Interviewer: We start with a nanobody against a host attachment protein from Methylomarinum, possibly just one domain of it.

The target sequence is MYKTWVITAESSQARFFTVPSKKEPLVQIQELLNPASKIHESELTSDLPGRTSTSGPNGNKHAKEPQVSPKEQATITFAKKIAEKVEKARGQGELEQLILVSPPKFLGLLRDNLSDQAKKMVIQSLDKNLVGQNEANIRKHLF

The starting nanobody is DVQLQASGGGSVQAGGSLRLSCVASQNIDDFLSMGWYRQVPGSQRERVALIFFDNTRYAGSVEGRFTISRDNAKNSIYLQMNNLKPEDSAVYYCRAFLSGPYWGQGTQVTVSS

In silico complex, binder last:
């Protein structure tokens, strides 16, 4: 079982890959989507005539918090979800080396949510958005 | 089964240099990564330097002072350690990784002030 993962992620999507060898292609094993990533677009559209948004905007519970928007909160929640997948794999002995590929802001969120043990597994980080790239192009940036 | 044999440890005064060597029993191009880790008694092993494909990475505490390299013809990696400090004293381990880790036996580095 291959215990080296590449995660390419940004605020709306994450793709997870294993690295079988130096010469074989990356193998995608999972994809996560942030369902709330489109709420802000719907809310912007609802400010325009002729389009109805069904977003339930988080209308009111920012009183205690440091002015985190609903979209920003959804992004933080998405980073936590990715970190939970990593921690589960680590705890099950399925993951021992981790490569993170993400734009700088989201990369920071990912790292902030990783456990100390999971952080030690990170052997490379690349501050790029490669989520939309195919396996060969992702591989070129890493190797 | 992969075997790794580390050597080159010893005693040196602060500011001195040492070079560690690690010889693998097979072609080192087969591994996804190879590197050096160190351990002080009572602590977990920490990563010091890593080769991952053609990229190198260092712990912040050794960056600029240590250099990892490899020689594929000799199935070996090296750690050149310059400007050694007492806090660099530890047992140093070679590690190779493919589907899981392979560890060498440690080599002691002692840096006196």
């Amino acid at each position: 079982m291959y215990k080296t993962w590449v995660i390419t992620a940004e605020s709306s999507q994450a793709r997870f890959f294993t690295v079988p060898s130096k010469k074989e292609p990356l193998v995608q094993i999972q994809e996560l989507l942030n369902p709330a990533s489109k709420i802000h677009e719907s809310e912007l559209t609802s400010d325009l005539p002729g389009r109805t948004s069904t977003s339930g905007p988080n209308g009111n519970k920012h009183a205690k918090e440091p002015q985190v928007s609903p979209k920003e909160q959804a992004t933080i929640t998405f980073a936590k979800k990715i970190a939970e997948k990593v921690e589960k794999a680590r705890g099950q002995g399925e993951l021992e080396q981790l490569i993170l590929v993400s734009p700088p802001k989201f990369l920071g969120l990912l790292r902030d949510n990783l456990s100390d043990q999971a952080k030690k597994m990170v052997i490379q980080s690349l501050d790029k958005n490669l989520v939309g790239q195919n396996e060969a192009n992702i591989r070129k940036h890493l190797f | 089964d992969v075997q790794l044999q580390a050597s080159g440890g010893g005693s040196v005064q602060a500011g001195g240099s040492l070079r560690l060597s690690c010889v693998a029993s097979q072609n080192i191009d087969d591994f996804l990564s190879m590197g050096w880790y160190r351990q002080v008694p009572g602590s977990q092993r920490e990563r010091v330097a890593l080769i991952f494909f053609d990229n190198t990475r260092y712990a912040g505490s050794v960056e600029g002072r240590f250099t990892i390299s490899r020689d594929n013809a000799k199935n070996s990696i090296y750690l050149q350690m310059n400007n050694l400090k007492p806090e660099d004293s530890a047992v140093y381990y070679c590690r190779a990784f493919l589907s899981g880790p392979y560890w060498g036996q440690g080599t002691q580095v002692t840096v006196s002030s």

How does it sit?

Designer: All structures and outcomes here are computed, with no experimental measurement behind them. Numbering runs sequentially along each chain, without an antibody scheme.

In CDR1, D29 forms a salt bridge with target K22, L32 rests against target T4, V19, S21 and K22, and S33 hydrogen-bonds to target Q97. In CDR2, L50, F52 and F53 cover a largely hydrophobic patch of target I99, I123 and F143. N55, R57 and framework R47 hydrogen-bond to the target's backbone. From CDR3, R95 bonds to target Q97, while F97 lies against target E96 and Q97.

Interviewer: Does the first candidate, F53→E with D54→Y, help or hurt binding?

Designer: It is predicted to hurt, and the binder has no reliable placement. F53 in CDR2 lies against target K22 and F143, whereas D54 has no consistent contact. Glutamate may be a poor neighbour for the F143 ring, but the two mutations can't be separated.

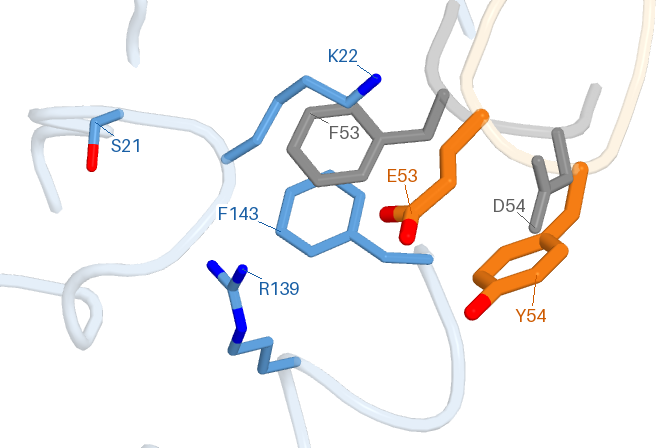
F53→E and D54→Y overlaid on the parent's pose near target K22 and F143, with old side chains gray, new ones orange and target residues blue. The close-ups each come from a single predicted structure, whose polar contacts are dashed; the text goes by what most predictions agree on, which may be fewer bonds.

Interviewer: What do L32→I and F53→M do to affinity?

Designer: They raise predicted affinity, so this becomes the parent sequence. I32 in CDR1 keeps target V19 and S21 but gives up T4 and K22. M53, flexible and still hydrophobic, retains both of phenylalanine's partners. In CDR3, S99 gains a backbone-to-backbone hydrogen bond with target K3, and P101 settles against target E96. That suggests a better overall seating, though neither mutation can claim it alone.

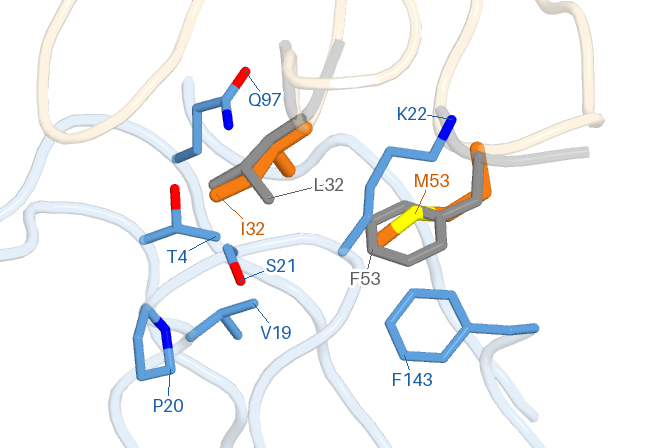
L32→I and F53→M with target V19, S21, K22 and F143.

Interviewer: Would you keep R57→V with F97→H?

Designer: I'd drop it; predicted binding suffers badly, and no convincing complex emerges. Valine's side chain cannot replace the hydrogen bond from R57 to the backbone of target I123. Histidine is smaller and more polar than F97, which spreads across target K3, E96 and Q97. Either loss could matter.

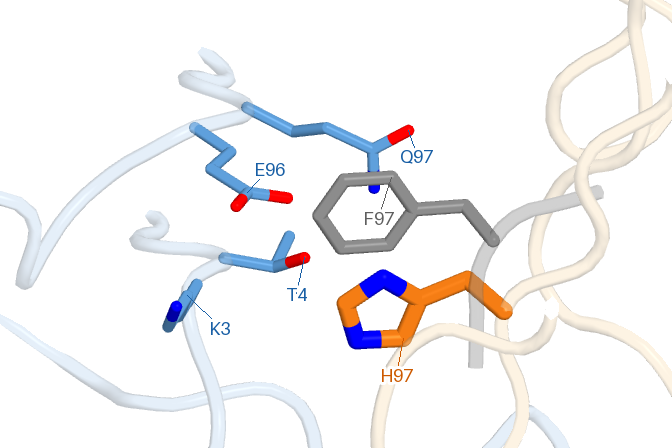
F97→H beside target K3, E96 and Q97.

Interviewer: Is I32→V a help or a hindrance?

Designer: A major hindrance in the prediction, with the binder's position left uncertain. Valine is just one carbon shorter than isoleucine, so the contact with target V19 and S21 seems to need the longer reach.

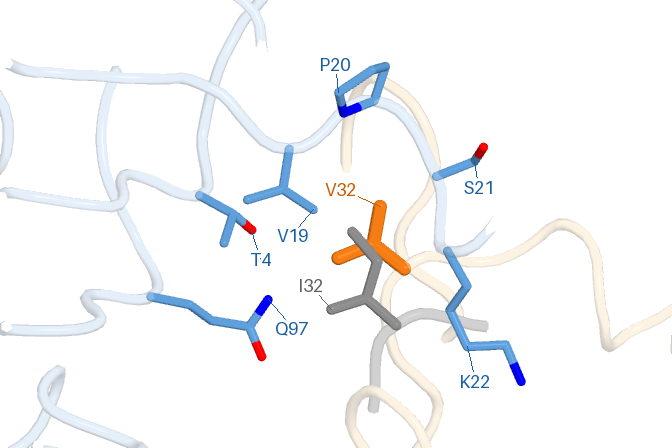
I32→V near target T4, V19 and S21.

Interviewer: How does affinity respond to N55→H and P101→L?

Designer: Predicted affinity falls sharply, without a dependable pose. In this parent, N55 only grazes target Q124 and L142, while P101 leans on target E96. Replacing the rigid proline might loosen CDR3, or histidine might crowd CDR2.

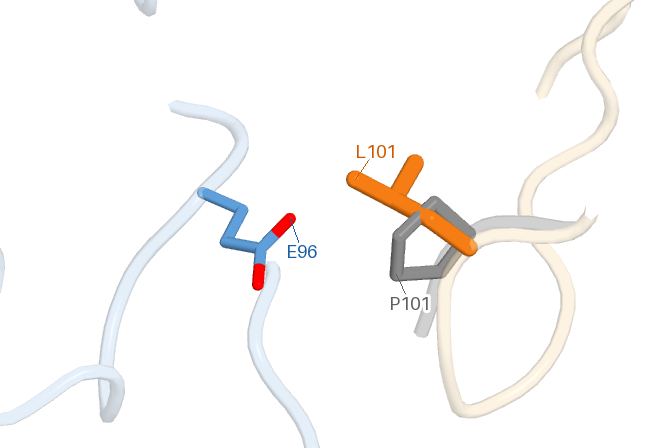
P101→L overlaid on the parent's pose beside target E96.

Interviewer: Keep or drop L50→W with P101→E?

Designer: Drop it; modelled binding is much weaker and the docking is unresolved. Tryptophan may be too bulky where L50 meets target I123, and glutamate at 101 would bring a negative charge toward target E96. Both candidates lacking that proline fare poorly, but each carries another mutation.

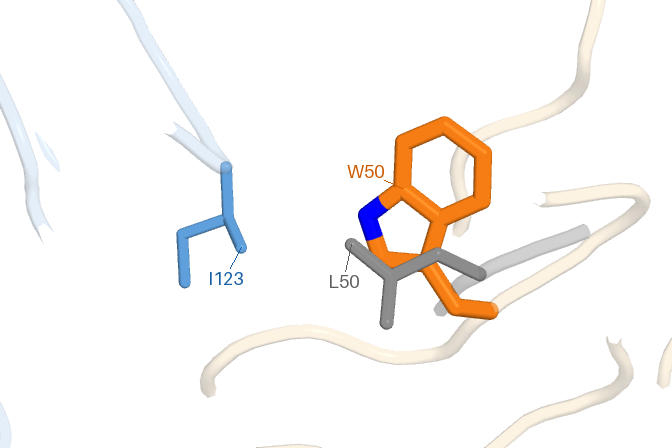
L50→W beside target I123.

Interviewer: Does I32→E hurt or help?

Designer: It is predicted to hurt greatly, leaving no trustworthy arrangement. A carboxylate replaces the hydrocarbon against target V19 and S21. Given the valine result, this position appears to need both sufficient size and nonpolar character.

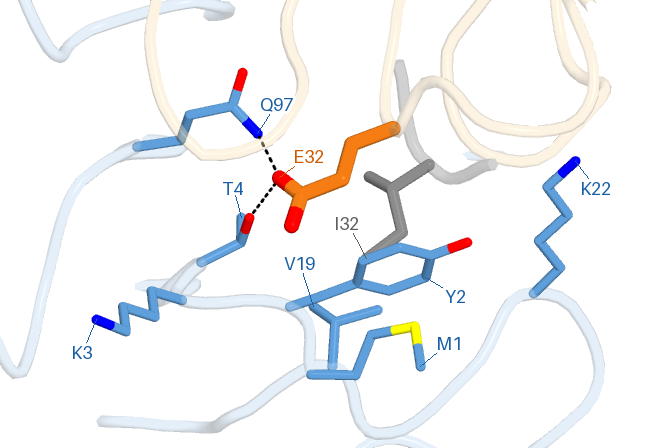
I32→E among target T4, V19, K22 and Q97.

Interviewer: What happens to affinity with S99→Y?

Designer: The computed affinity goes down, and the pose is in doubt. Binder S99 touches target Y2 and pairs its backbone with target K3. Tyrosine could in principle make the same backbone bond, so perhaps its large ring disturbs the approach.

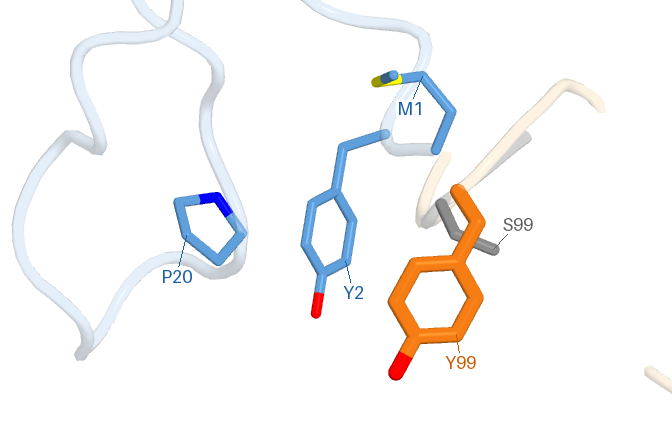
S99→Y near target M1, Y2 and P20.

Interviewer: Would you hold on to F31→E?

Designer: No, predicted binding deteriorates severely, with no clear docking. F31 in CDR1 only brushes target K22, so its contacts don't explain this. The ring may support the loop's shape.

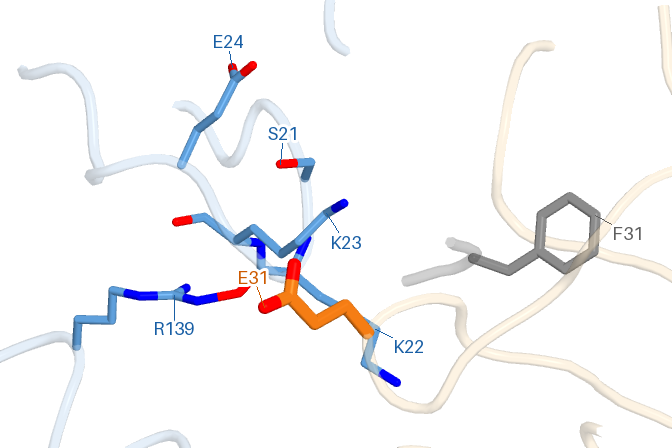
F31→E overlaid on the parent's pose near target S21, K22 and K23.

Interviewer: Do D29→S and F97→S help or hurt?

Designer: They hurt a great deal in the prediction, and the complex is poorly defined. D29 has a salt bridge and a backbone hydrogen bond with target K22, and serine cannot supply the charge. At 97, serine removes the broad face against target K3, E96 and Q97. How the damage divides is unknown.

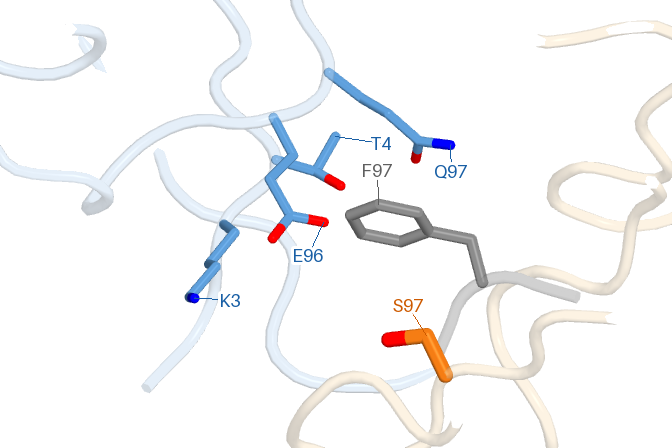
F97→S with target K3, E96 and Q97.

Interviewer: What does R57→I do to affinity?

Designer: It lowers predicted affinity. The hydrogen bond to the backbone of target I123 disappears, and isoleucine makes only glancing contact with that residue. Although I123 has a hydrophobic side chain, what it offers this CDR2 position is apparently its polar backbone.

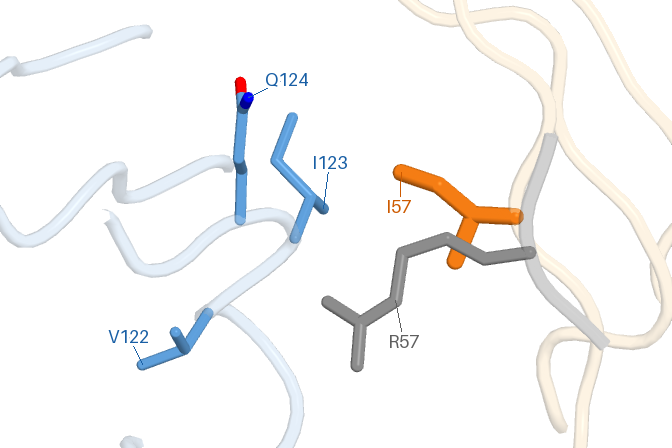
R57→I alongside target V122, I123 and Q124.

Interviewer: Does S99→E stay or go?

Designer: It stays; predicted binding improves, and it joins the parent sequence. E99 preserves the contact with target Y2 and the backbone bond with K3, while binder F31 gains a backbone hydrogen bond to target K22. Glutamate may suit the positive charge around target K3, but no salt bridge appears, so that is only an inference.

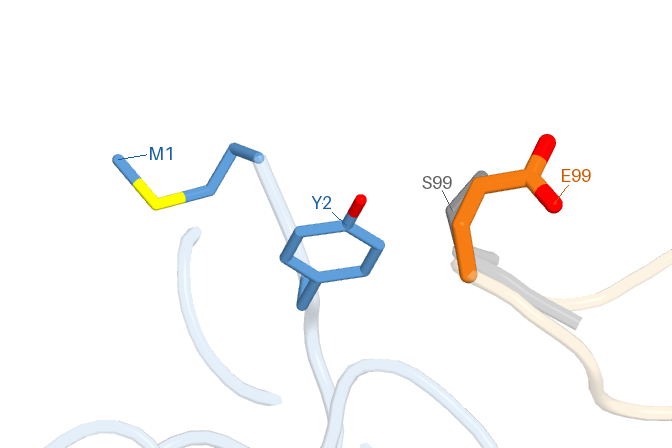
S99→E beside target M1 and Y2.

Interviewer: Are D29→Y and E99→L good or bad for binding?

Designer: Very bad, as modelled, and the binder finds no settled position. In this parent, D29 has a backbone hydrogen bond to target K22, and E99 lies along target Y2 and K3. Both acids give way to greasier side chains, which may suit these lysine-bearing stretches poorly, though I can't apportion the effect.

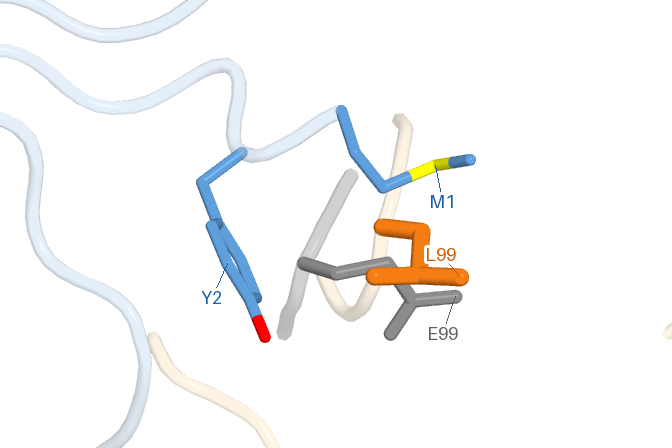
E99→L next to target M1 and Y2.

Interviewer: Where does affinity go with D30→T and F52→D?

Designer: Far down in the prediction, with no credible pose. D30 has little contact with target K22, but F52 nestles against target I99, I123, Q124 and F143. A small charged residue in that mostly nonpolar patch is the likelier problem, though this pair doesn't prove it.

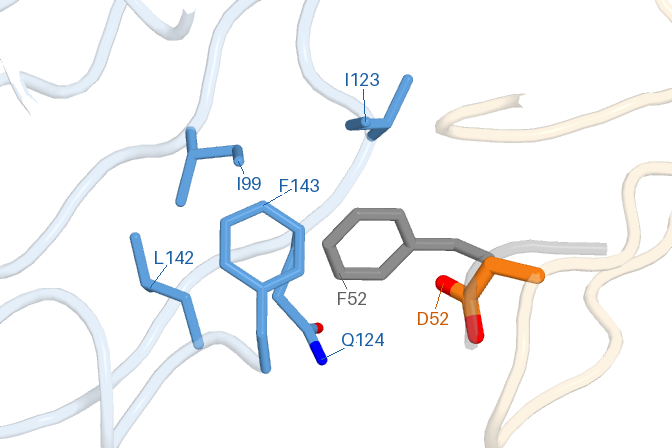
F52→D overlaid on the parent's pose among target I99, I123, Q124 and F143.

Interviewer: Would you keep F52→E on its own?

Designer: I'd discard it; predicted binding is again much worse and the placement unreliable. This time the position is isolated. Even the longer acid fails to stand in for the ring, presumably because it loses hydrophobic contact and pushes a charge against target I99, I123 and F143.

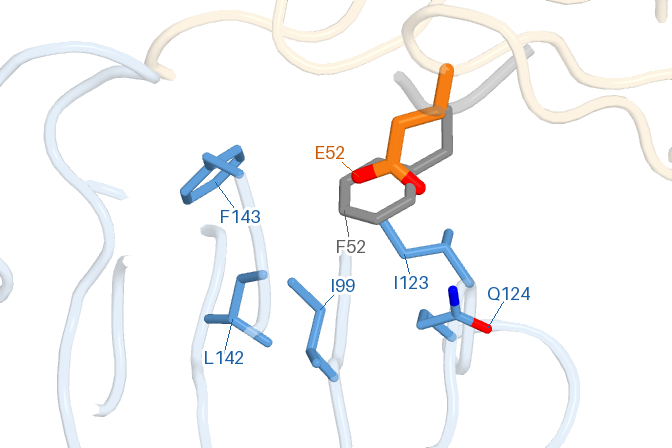
F52→E overlaid on the parent's pose near target I99, I123 and F143.

Interviewer: Does L98→F hurt or help?

Designer: It hurts predicted binding substantially, and the binder's orientation is unclear. L98 in CDR3 only skims target T4, so the contacts offer little explanation. A larger ring might displace the neighbouring binder residues F97 and E99.

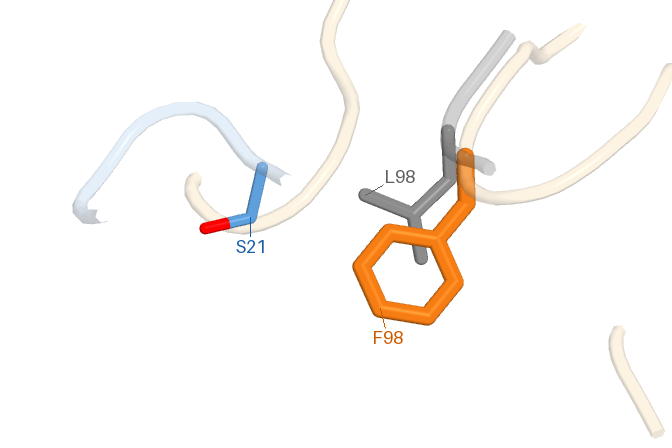
L98→F near target S21.

Interviewer: What is the effect of S33→G on affinity?

Designer: A steep predicted drop, with no well-supported complex. Glycine lacks the hydroxyl that can hydrogen-bond to target Q97, and it also makes CDR1 more flexible. Either could explain why so small a change costs so much.

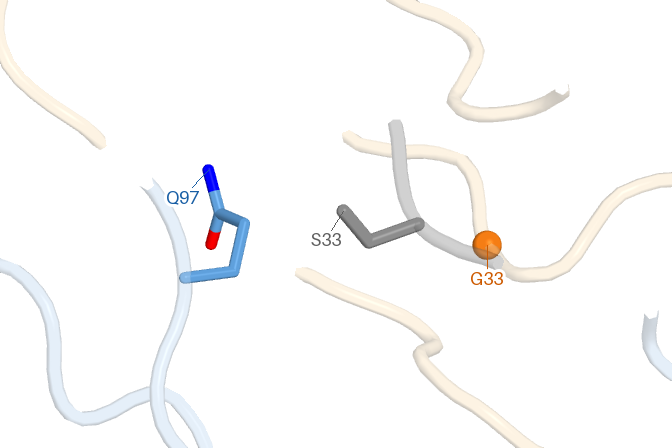
S33→G beside target Q97.

Interviewer: Keep or drop D29→Q with R57→Q?

Designer: Keep it; predicted binding improves, making this the parent sequence. Q29 retains the backbone hydrogen bond to target K22, so an acid isn't essential there. R57, which by now only grazes target I123 and Q124, gives way to a glutamine that restores the bond to the I123 backbone. Binder F31 loses its bond to target K22. The restored bond is a plausible benefit, but the gain belongs to the pair.

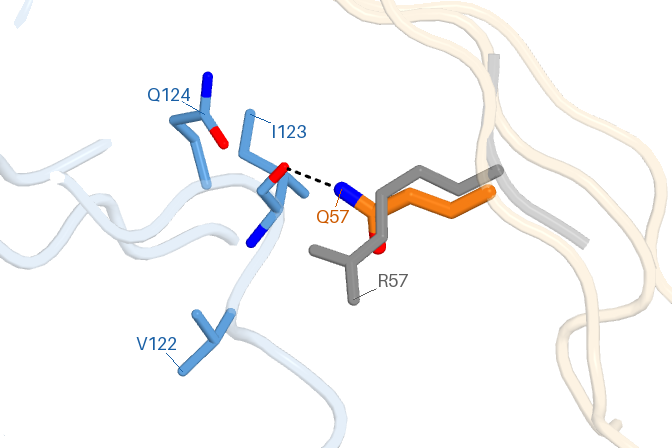
R57→Q with target V122, I123 and Q124.

Interviewer: Which design comes out best overall?

Designer: That one, carrying D29→Q, L32→I, F53→M, R57→Q and S99→E. Its modelled interface is confident, and its predicted binding is far better than the starting design's.

Its sequence is DVQLQASGGGSVQAGGSLRLSCVASQNIQDFISMGWYRQVPGSQRERVALIFMDNTQYAGSVEGRFTISRDNAKNSIYLQMNNLKPEDSAVYYCRAFLEGPYWGQGTQVTVSS

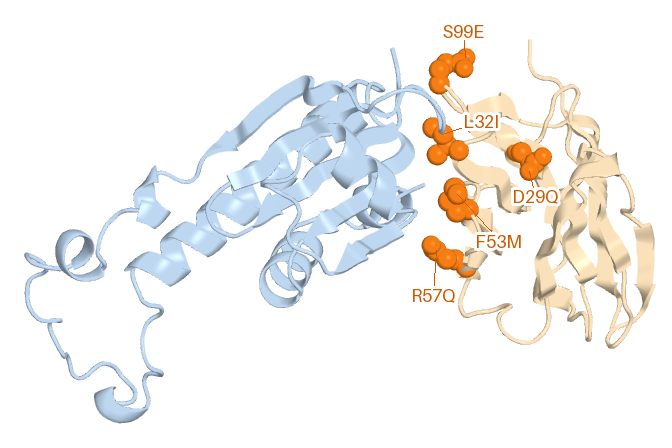
The final complex, with the target pale blue, the binder pale orange and side chains that differ from the start as orange spheres.

Interviewer: So what does this target want from a binder?

Designer: The predictions favor hydrophobic cover for target I99, I123 and F143, supplied by binder L50, F52 and M53, with the ring at 52 preserved. Against target T4 and V19, they favor a nonpolar residue of isoleucine's size at binder position 32.

Around those contacts, they favor polar partners: S33 and R95 for target Q97, Q57 and R47 for the target backbone at I123 and V122, and Q29 and D30 for target K22 and K23. In CDR3, the favored arrangement has E99 along target Y2 and K3, with F97 and P101 against target E96, though those two are only ever changed alongside other mutations.

The predictions argue against acids at binder positions 31, 32 and 52, shrinking 32 or 33, a branched hydrophobic residue at 57, and aromatic rings at 98 or 99. They also favor leaving F31 and L98 in place, even though both have little direct contact with the target.